Antibody Fv design against an Actinomycetes polyketide cyclase/dehydrase

Target sequence: MTDIEIQHTFPASADTVWSWIGRTGDIASWIPAITTSRVDEDNVRHVVFADGEPARERITAFADDARTYTYTYIDGPLPLKHYESTISVTESTDGGADVRWAASFGAESAEVEAELATAISGIYSDALAELENQIGAA

Starting heavy chain (HC) and light chain (LC), each numbered sequentially: VH: QVQLVQSGAEVKKPGSSVKVSCKASGGSINKYALSWVRQAPGQGLEWMGGILVRYDYTNYAQKFQGRVTITADESTSTAYMELSSLRSEDTAVYYCARSKSYLLFSYKFDIWGQGTMVTVSS VL: DIQMTQSPSTLSASVGDRVTITCRASQSIDDYLAWYQQKPGKAPKLLIYKASRLHSGVPSRFSGSGSGTEFTLTISSLQPDDFATYYCQQGLSAPSTFGGGTKVEIK

Co-folded model of the target and the binder:
């Protein structure tokens, strides 16, 4: 089992940042690794990665007023076992927002876990950097 | 529409190094894993290593660890593979291959370069 | 490293034949398996990925099946363009490894 955590501080307010992140079906708009996304009526998130590969996730917890949600990996191109991820937005002391994006997962071997940790951390970091750029351009 | 174009054939002496380039035309390499695969004459395919260009993350097959270096220049959409301490057993066609994956162990290589013949002889 | 074993190494067949090629992994790779076709002097071409998914532009006479350790590539009715060498590849763990190849020749 491997744990990863990415943090990013936004100059924008927590409500502004959450207005993007909390739209769980619209993540393709700000996550570069994802080209399409939607959430169905069973809380299953259907995504297509940039390589055309589909994946399914399950939104297992959503708390709008706490600005957080948790999701798991059902299936897709990543050789993940027991993936669970939580993204949350809190107010920073200077009027901006702090985002924490943390996941726990396993794989067939420690080497595969390490490769996945690098790739997923990169996806998270790139997504939060892109989100900041998009908020600034709006 | 995207093509991978490799540098030309090379003849090398044992003990020297070779550096093969792989340029993406009609697109960028920064959203994909790029791998190097070689094939000795009459033999099968052998994965050497790869790079996640966007994250500057490399992984090498143990057999080549210490002799191979894979790099990329995102601004020119070009990757490089350098193999040092060449021996006659390194005579092969060297391919670069792209996957639309953020993972180095992606098996879906949908675009291949034309190959670069490297001949190692005394 | 995960070893990939292909059989047969060489196969003689006629146009119109049904051809089956087998690939076995030394340990489970779930369905992280691809098939490639290669003709002499050319780079490999992707046929099948995720064990059974047909790559864009590949003729429907090609199909793949299997999971875990045993996989097959089937050509339902062999065409003249299909005389080539075929390779399987596991993509579950590094190093990514290929089978030894199966050469399909004219009978």
């Amino acid at each position: 089992m491997t744990d990863i955590e990415i943090q990013h501080t936004f100059p924008a307010s927590a409500d502004t940042v959450w207005s993007w992140i909390g739209r769980t079906g619209d993540i393709a708009s700000w996550i570069p690794a994802i080209t399409t996304s939607r959430v169905d009526e069973d809380n299953v998130r259907h995504v297509v990665f940039a390589d055309g590969e589909p994946a399914r996730e399950r939104i297992t917890a959503f708390a709008d007023d706490a600005r957080t949600y948790t999701y798991t990996y059902i299936d897709g191109p990543l050789p993940l076992k027991h993936y669970e991820s939580t993204i949350s937005v809190t107010e920073s002391t200077d009027g901006g927002a702090d985002v924490r994006w943390a996941a726990s997962f396993g794989a067939e071997s420690a080497e595969v876990e390490a490769e996945l940790a690098t790739a997923i951390s990169g996806i998270y970091s790139d997504a939060l950097a892109e989100l900041e750029n998009q908020i600034g351009a709006a | 529409q995207v093509q991978l174009v490799q540098s030309g054939a090379e003849v090398k002496k044992p003990g020297s190094s070779v550096k093969v380039s792989c340029k993406a035309s009609g697109g960028s390499i920064n959203k994909y894993a790029l791998s190097w695969v070689r094939q000795a004459p009459g033999q099968g395919l052998e994965w050497m290593g790869g790079i996640l260009v966007r994250y500057d993350y490399t992984n090498y097959a143990q057999k080549f660890q210490g002799r191979v270096t894979i790099t990329a220049d995102e601004s020119t959409s070009t990757a490089y593979m350098e193999l040092s301490s060449l021996r006659s057993e390194d005579t092969a066609v060297y391919y670069c291959a792209r996957s639309k994956s953020y993972l180095l162990f992606s098996y879906k290589f949908d675009i291949w370069g034309q190959g670069t013949m490297v001949t190692v002889s005394s | 490293d995960i070893q990939m074993t292909q059989s047969p190494s060489t196969l003689s067949a006629s146009v119109g034949d049904r051809v089956t090629i087998t690939c076995r992994a030394s340990q489970s790779i779930d369905d992280y398996l691809a098939w490639y076709q290669q003709k002499p002097g050319k780079a490999p071409k992707l046929l099948i990925y995720k064990a059974s998914r047909l790559h864009s532009g590949v003729p429907s006479r090609f199909s793949g099946s299997g999971s875990g350790t045993e996989f097959t590539l089937t050509i339902s009715s062999l065409q003249p363009d299909d005389f080539a060498t075929y390779y399987c590849q596991q993509g579950l763990s590094a190093p990514s490894t290929f089978g030894g190849g199966t050469k399909v020749e004219i009978k």

All structures and outcomes here were computed, and none was tested by experiment.

Step 1 made the edits HC Y55->F and HC Y102->H in the starting design, the first parent (the best design so far). In CDR-H2, HC Y55 had touched target G122 and hydrogen-bonded to target D126, while HC Y102 in CDR-H3 had rested against target A33 and I123. The calculation strongly disfavored the pair. The variant could not be placed reliably, so a cost from the lost hydroxyl or from polar histidine beside nonpolar residues was only conjecture.

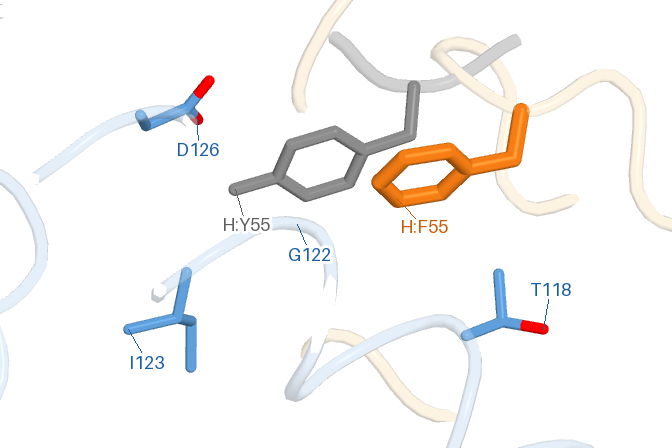
HC Y55->F near target G122 and D126, with the old side chain gray, the new one orange and target residues blue. Here and below, any dashes link polar atoms that lie close in one sampled model; the text counts only contacts that most of the models share.

Step 2 combined HC N59->Y, HC L103->F and LC L92->K. HC N59 had hydrogen-bonded to target E115, HC L103 had contacted target L78 and A119, and LC L92 had lain against target P79 and E108. This variant came out behind in the prediction. Its pose was uncertain, though the bulkier rings may have fitted poorly.

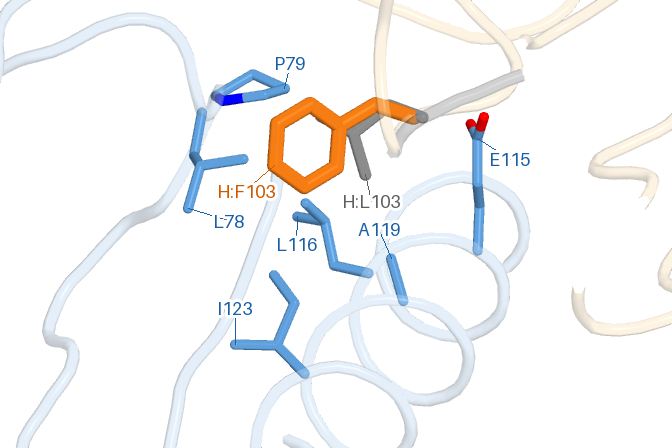
HC L103->F among target L78, L116 and A119.

Step 3 tried HC Y55->R, HC S101->Y and HC Y102->D. The two tyrosines had the contacts described in step 1, and HC S101 had only grazed target D51. The prediction put the variant far behind, with no dependable pose. Placing a charge beside nonpolar target A33 and I123 was one plausible cost.

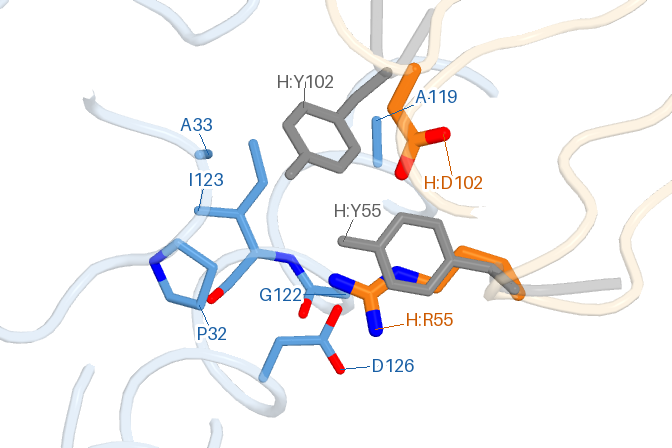
HC Y55->R and HC Y102->D laid onto the parent's pose, near target A33, I123 and D126.

Step 4 introduced HC Y57->F and HC F105->I. HC Y57 had leaned on the target helix at E115 and T118, and HC F105 on target P79, E115 and L116. The calculation rated the result about level with the parent, which was kept. HC F57 touched only target T118 and HC I105 only target E115, suggesting that the lost packing mattered little.

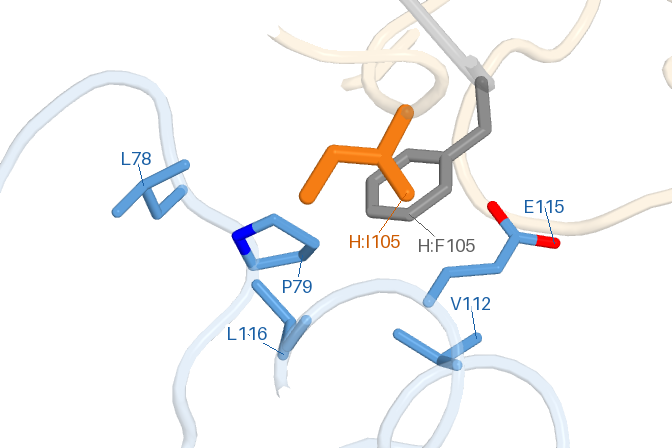
HC F105->I beside target P79, E115 and L116.

Step 5 paired HC Y55->F with HC Y102->W, again replacing the tyrosines that met target G122 and D126, and target A33 and I123. It was disfavored by the calculation, and its pose was unresolved. The setback was smaller than in step 1, hinting that HC 102 tolerated a greasy ring better than a polar one.

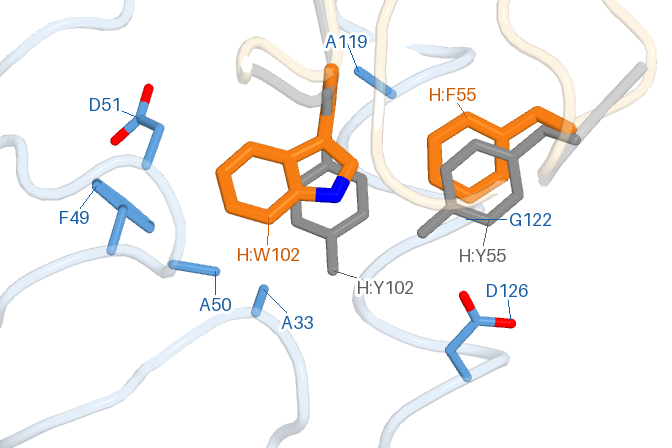
HC Y55->F and HC Y102->W near target A33, F49 and D126.

Step 6 made HC F105->L and HC K108->R. The phenylalanine had contacted target P79, E115 and L116, and the lysine had formed a salt bridge with E53 on a target strand. The prediction was essentially unchanged, and the parent stayed. HC L105 touched target P79, V112 and E115, with a backbone hydrogen bond to E115, while HC R108 bridged to both target D51 and E53. Keeping the nonpolar character and the positive charge apparently sufficed.

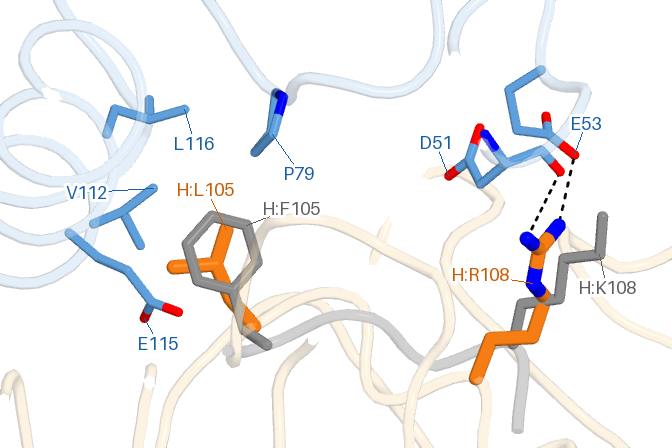
HC F105->L and HC K108->R with target D51, E53, V112 and E115.

Step 7 tested LC D30->H and LC R53->P. LC D30 in CDR-L1 had sat near the like charge of target E108, and LC R53 in CDR-L2 had formed a salt bridge with target E53. The variant fell behind in the prediction and lacked a trustworthy pose. Losing the bridge, or constraining the loop with proline, may have outweighed any relief of repulsion.

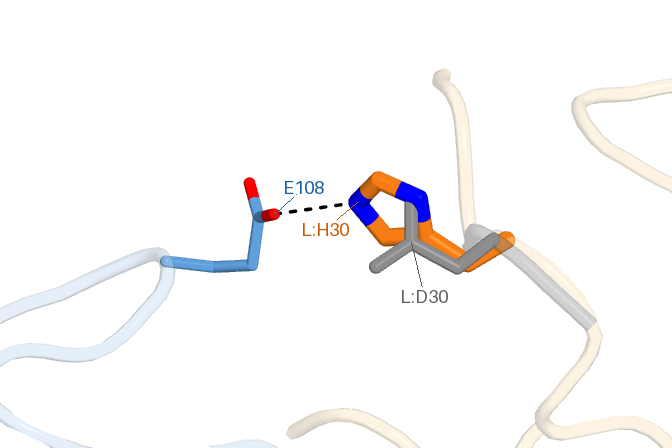
LC D30->H near target E108.

Step 8 brought together HC Y102->M and LC S93->D. The tyrosine had packed against target A33 and I123, whereas the CDR-L3 serine had just brushed target V112. The calculation strongly favored this variant, and it became the parent. HC M102 held no consistent contact, but LC D93 hydrogen-bonded to target S109 and lay against target E108 despite their like charges. Hydrogen bonds also appeared from HC N59 to target E111 and from LC Q27 to target E108, and LC A94 met target E111. Better seating on this acidic stretch probably helped, although neither edit was tested alone.

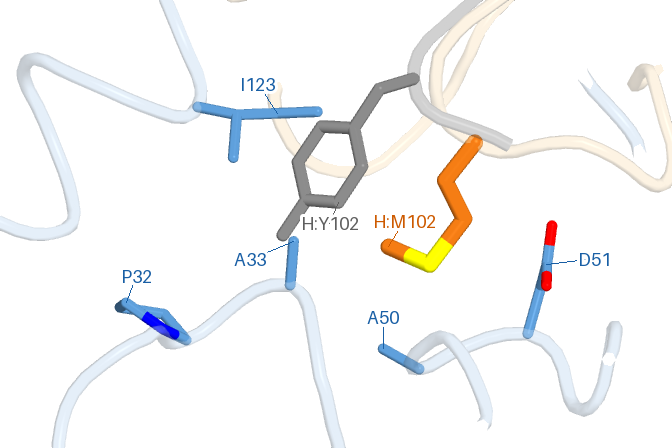
HC Y102->M near target A33 and I123.

Step 9 applied HC R54->Y, LC Y49->L and LC D93->N. HC R54 had formed a salt bridge with target D126, framework residue LC Y49 had packed against target E53, and LC D93 had engaged target E108 and S109. The set was disfavored by the calculation. HC Y54 and LC L49 scarcely reached their partners, and HC Y55 lost its bond to target D126, although HC K31 gained a bridge there. LC N93 kept the bond to target S109, so the other two edits seemed likelier causes.

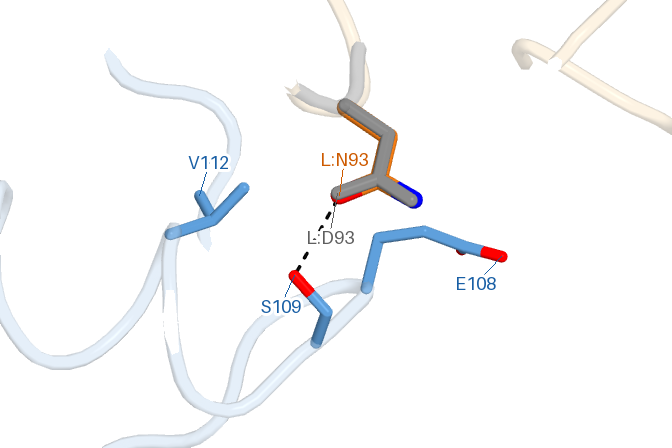
LC D93->N beside target E108, S109 and V112.

Step 10 joined HC Y57->F and HC F105->I with LC A94->Y. In this parent, HC Y57 had touched target E115 and T118, HC F105 had met target E115 through packing and a backbone hydrogen bond, and LC A94 had touched target E111. The variant came out ahead in the prediction, and all three edits were carried forward. LC Y94 lay across target E111 and V112 and hydrogen-bonded to target E115. HC F57 stayed on target E115, HC I105 moved to target V112, and HC M102 now reached target F49 and L78, while HC Y55 lost its bond to target D126. The HC pair had been neutral in step 4, which pointed to the tyrosine's ring and hydroxyl, though the parent had changed since then.

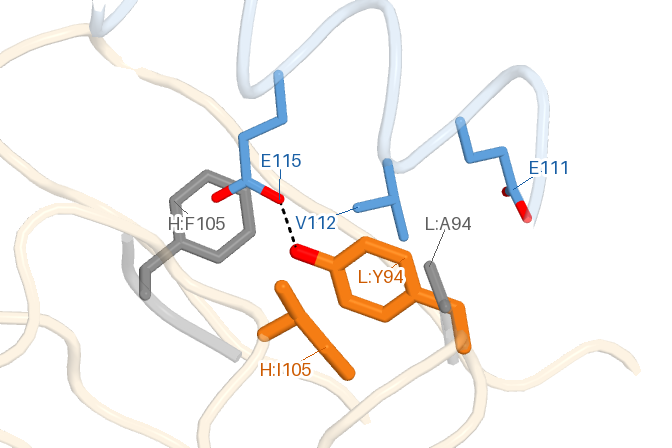
LC A94->Y and HC F105->I against target E111, V112 and E115.

Step 11 comprised LC Q27->Y, LC D93->L and LC Y94->M. The old residues had hydrogen-bonded to target E108, S109 and E115, respectively. In the prediction this design trailed by a wide margin. LC Y27 retained its bond, but LC L93 and LC M94 merely packed against target E108 and E111, and HC M102 left target F49 and L78. Nonpolar side chains could not replace the CDR-L3 hydrogen bonds, a likely cost that regaining the bond from HC Y55 to target D126 did not offset.

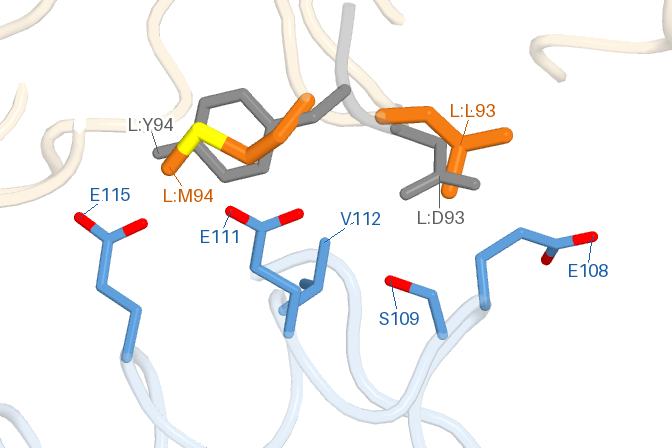
LC D93->L and LC Y94->M facing target E108, S109, E111 and E115.

Step 12 made HC A33->G and HC Y107->G. The CDR-H1 alanine had no regular target contact, and the tyrosine had hydrogen-bonded to target E53. The calculation showed no real preference, so the parent remained. Neither glycine held a contact, but LC Y49 gained a hydrogen bond to target E53, possibly compensating.

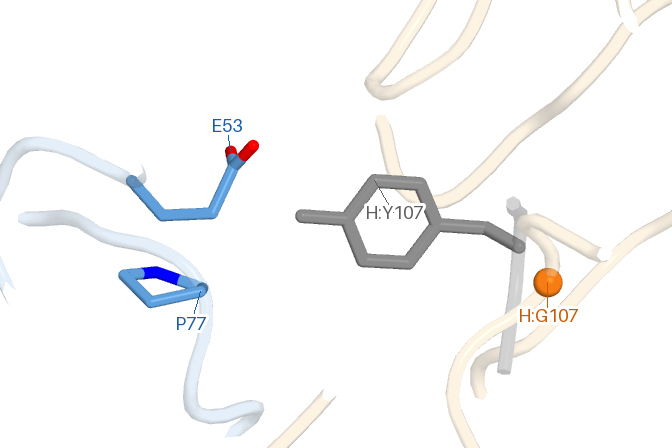
HC Y107->G near target E53 and P77.

Step 13 restored two starting residues through HC F57->Y and LC D93->S. The phenylalanine had touched target E115, and the aspartate had bonded to target S109 while lying close to target E108 and E111. The reversion came out behind in the prediction. HC Y57 kept the same contact, whereas LC S93 only skimmed target V112. The missing bond to target S109 was the likelier cause, even with the like charges relieved.

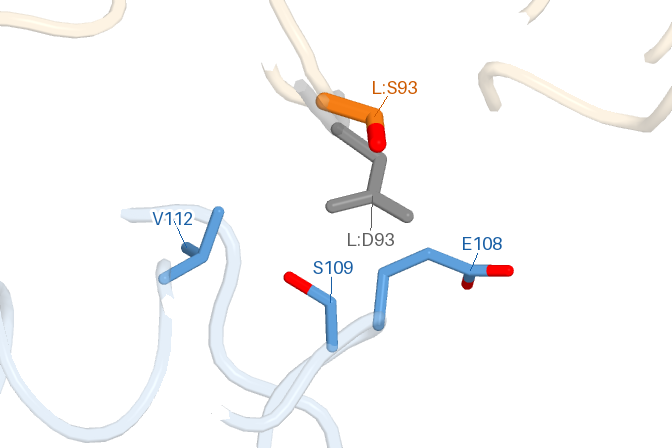
LC D93->S near target E108, S109 and V112.

Step 14 tried HC Y107->W and HC K108->E. Both old residues had engaged target E53, by a hydrogen bond and a salt bridge, respectively. The calculation disfavored the combination. HC W107 packed against target P77, which LC Y32 no longer did, and HC E108 faced the like charge of target E53. Since the tyrosine had seemed dispensable in step 12, charge reversal was the leading suspect, though tryptophan's bulk may have contributed.

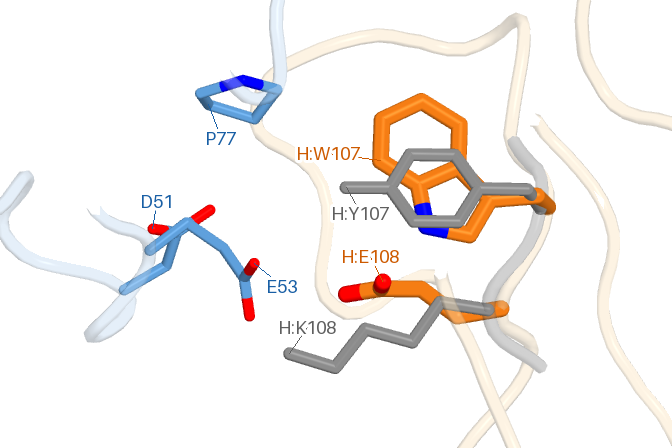
HC K108->E and HC Y107->W near target D51, E53 and P77.

The best design came from step 10 and was far ahead of the start in the prediction, with a confidently modelled interface. It carried HC Y57->F, HC Y102->M, HC F105->I, LC S93->D and LC A94->Y.

Final sequences: VH: QVQLVQSGAEVKKPGSSVKVSCKASGGSINKYALSWVRQAPGQGLEWMGGILVRYDFTNYAQKFQGRVTITADESTSTAYMELSSLRSEDTAVYYCARSKSMLLISYKFDIWGQGTMVTVSS VL: DIQMTQSPSTLSASVGDRVTITCRASQSIDDYLAWYQQKPGKAPKLLIYKASRLHSGVPSRFSGSGSGTEFTLTISSLQPDDFATYYCQQGLDYPSTFGGGTKVEIK

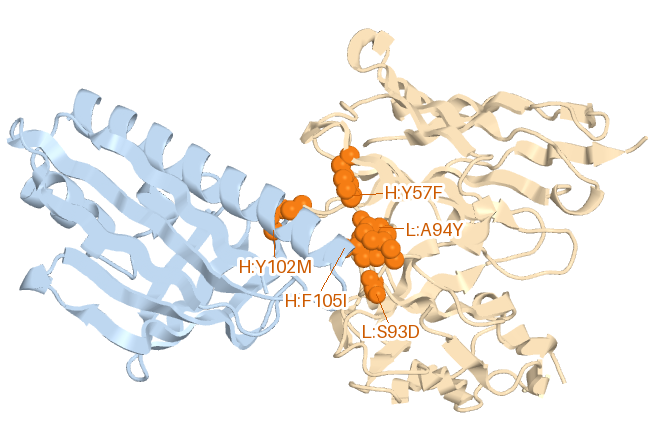
The final complex, with the target pale blue, the binder pale orange and side chains differing from the start as orange spheres.

Overall, the predictions favored hydrogen bonds along the target's acidic stretch from E108 to E115, made by aspartate at LC 93 and tyrosine at LC 94 with support from LC Q27 and HC N59. They favored nonpolar CDR-H3 side chains, with HC M102 and HC L103 covering target F49, L78, P79 and L116, while LC Y32 held the target loop from G76 to P79. Positive charges suited HC 108 and LC 53 opposite target E53, and HC 54 opposite target D126. HC 57 accepted either aromatic tried, and HC 105 accepted phenylalanine, leucine or isoleucine. Although the evidence came from combined edits, the predictions argued against removing or reversing those positive charges, putting histidine or aspartate at HC 102, and trading the CDR-L3 hydrogen bonds for nonpolar packing alone.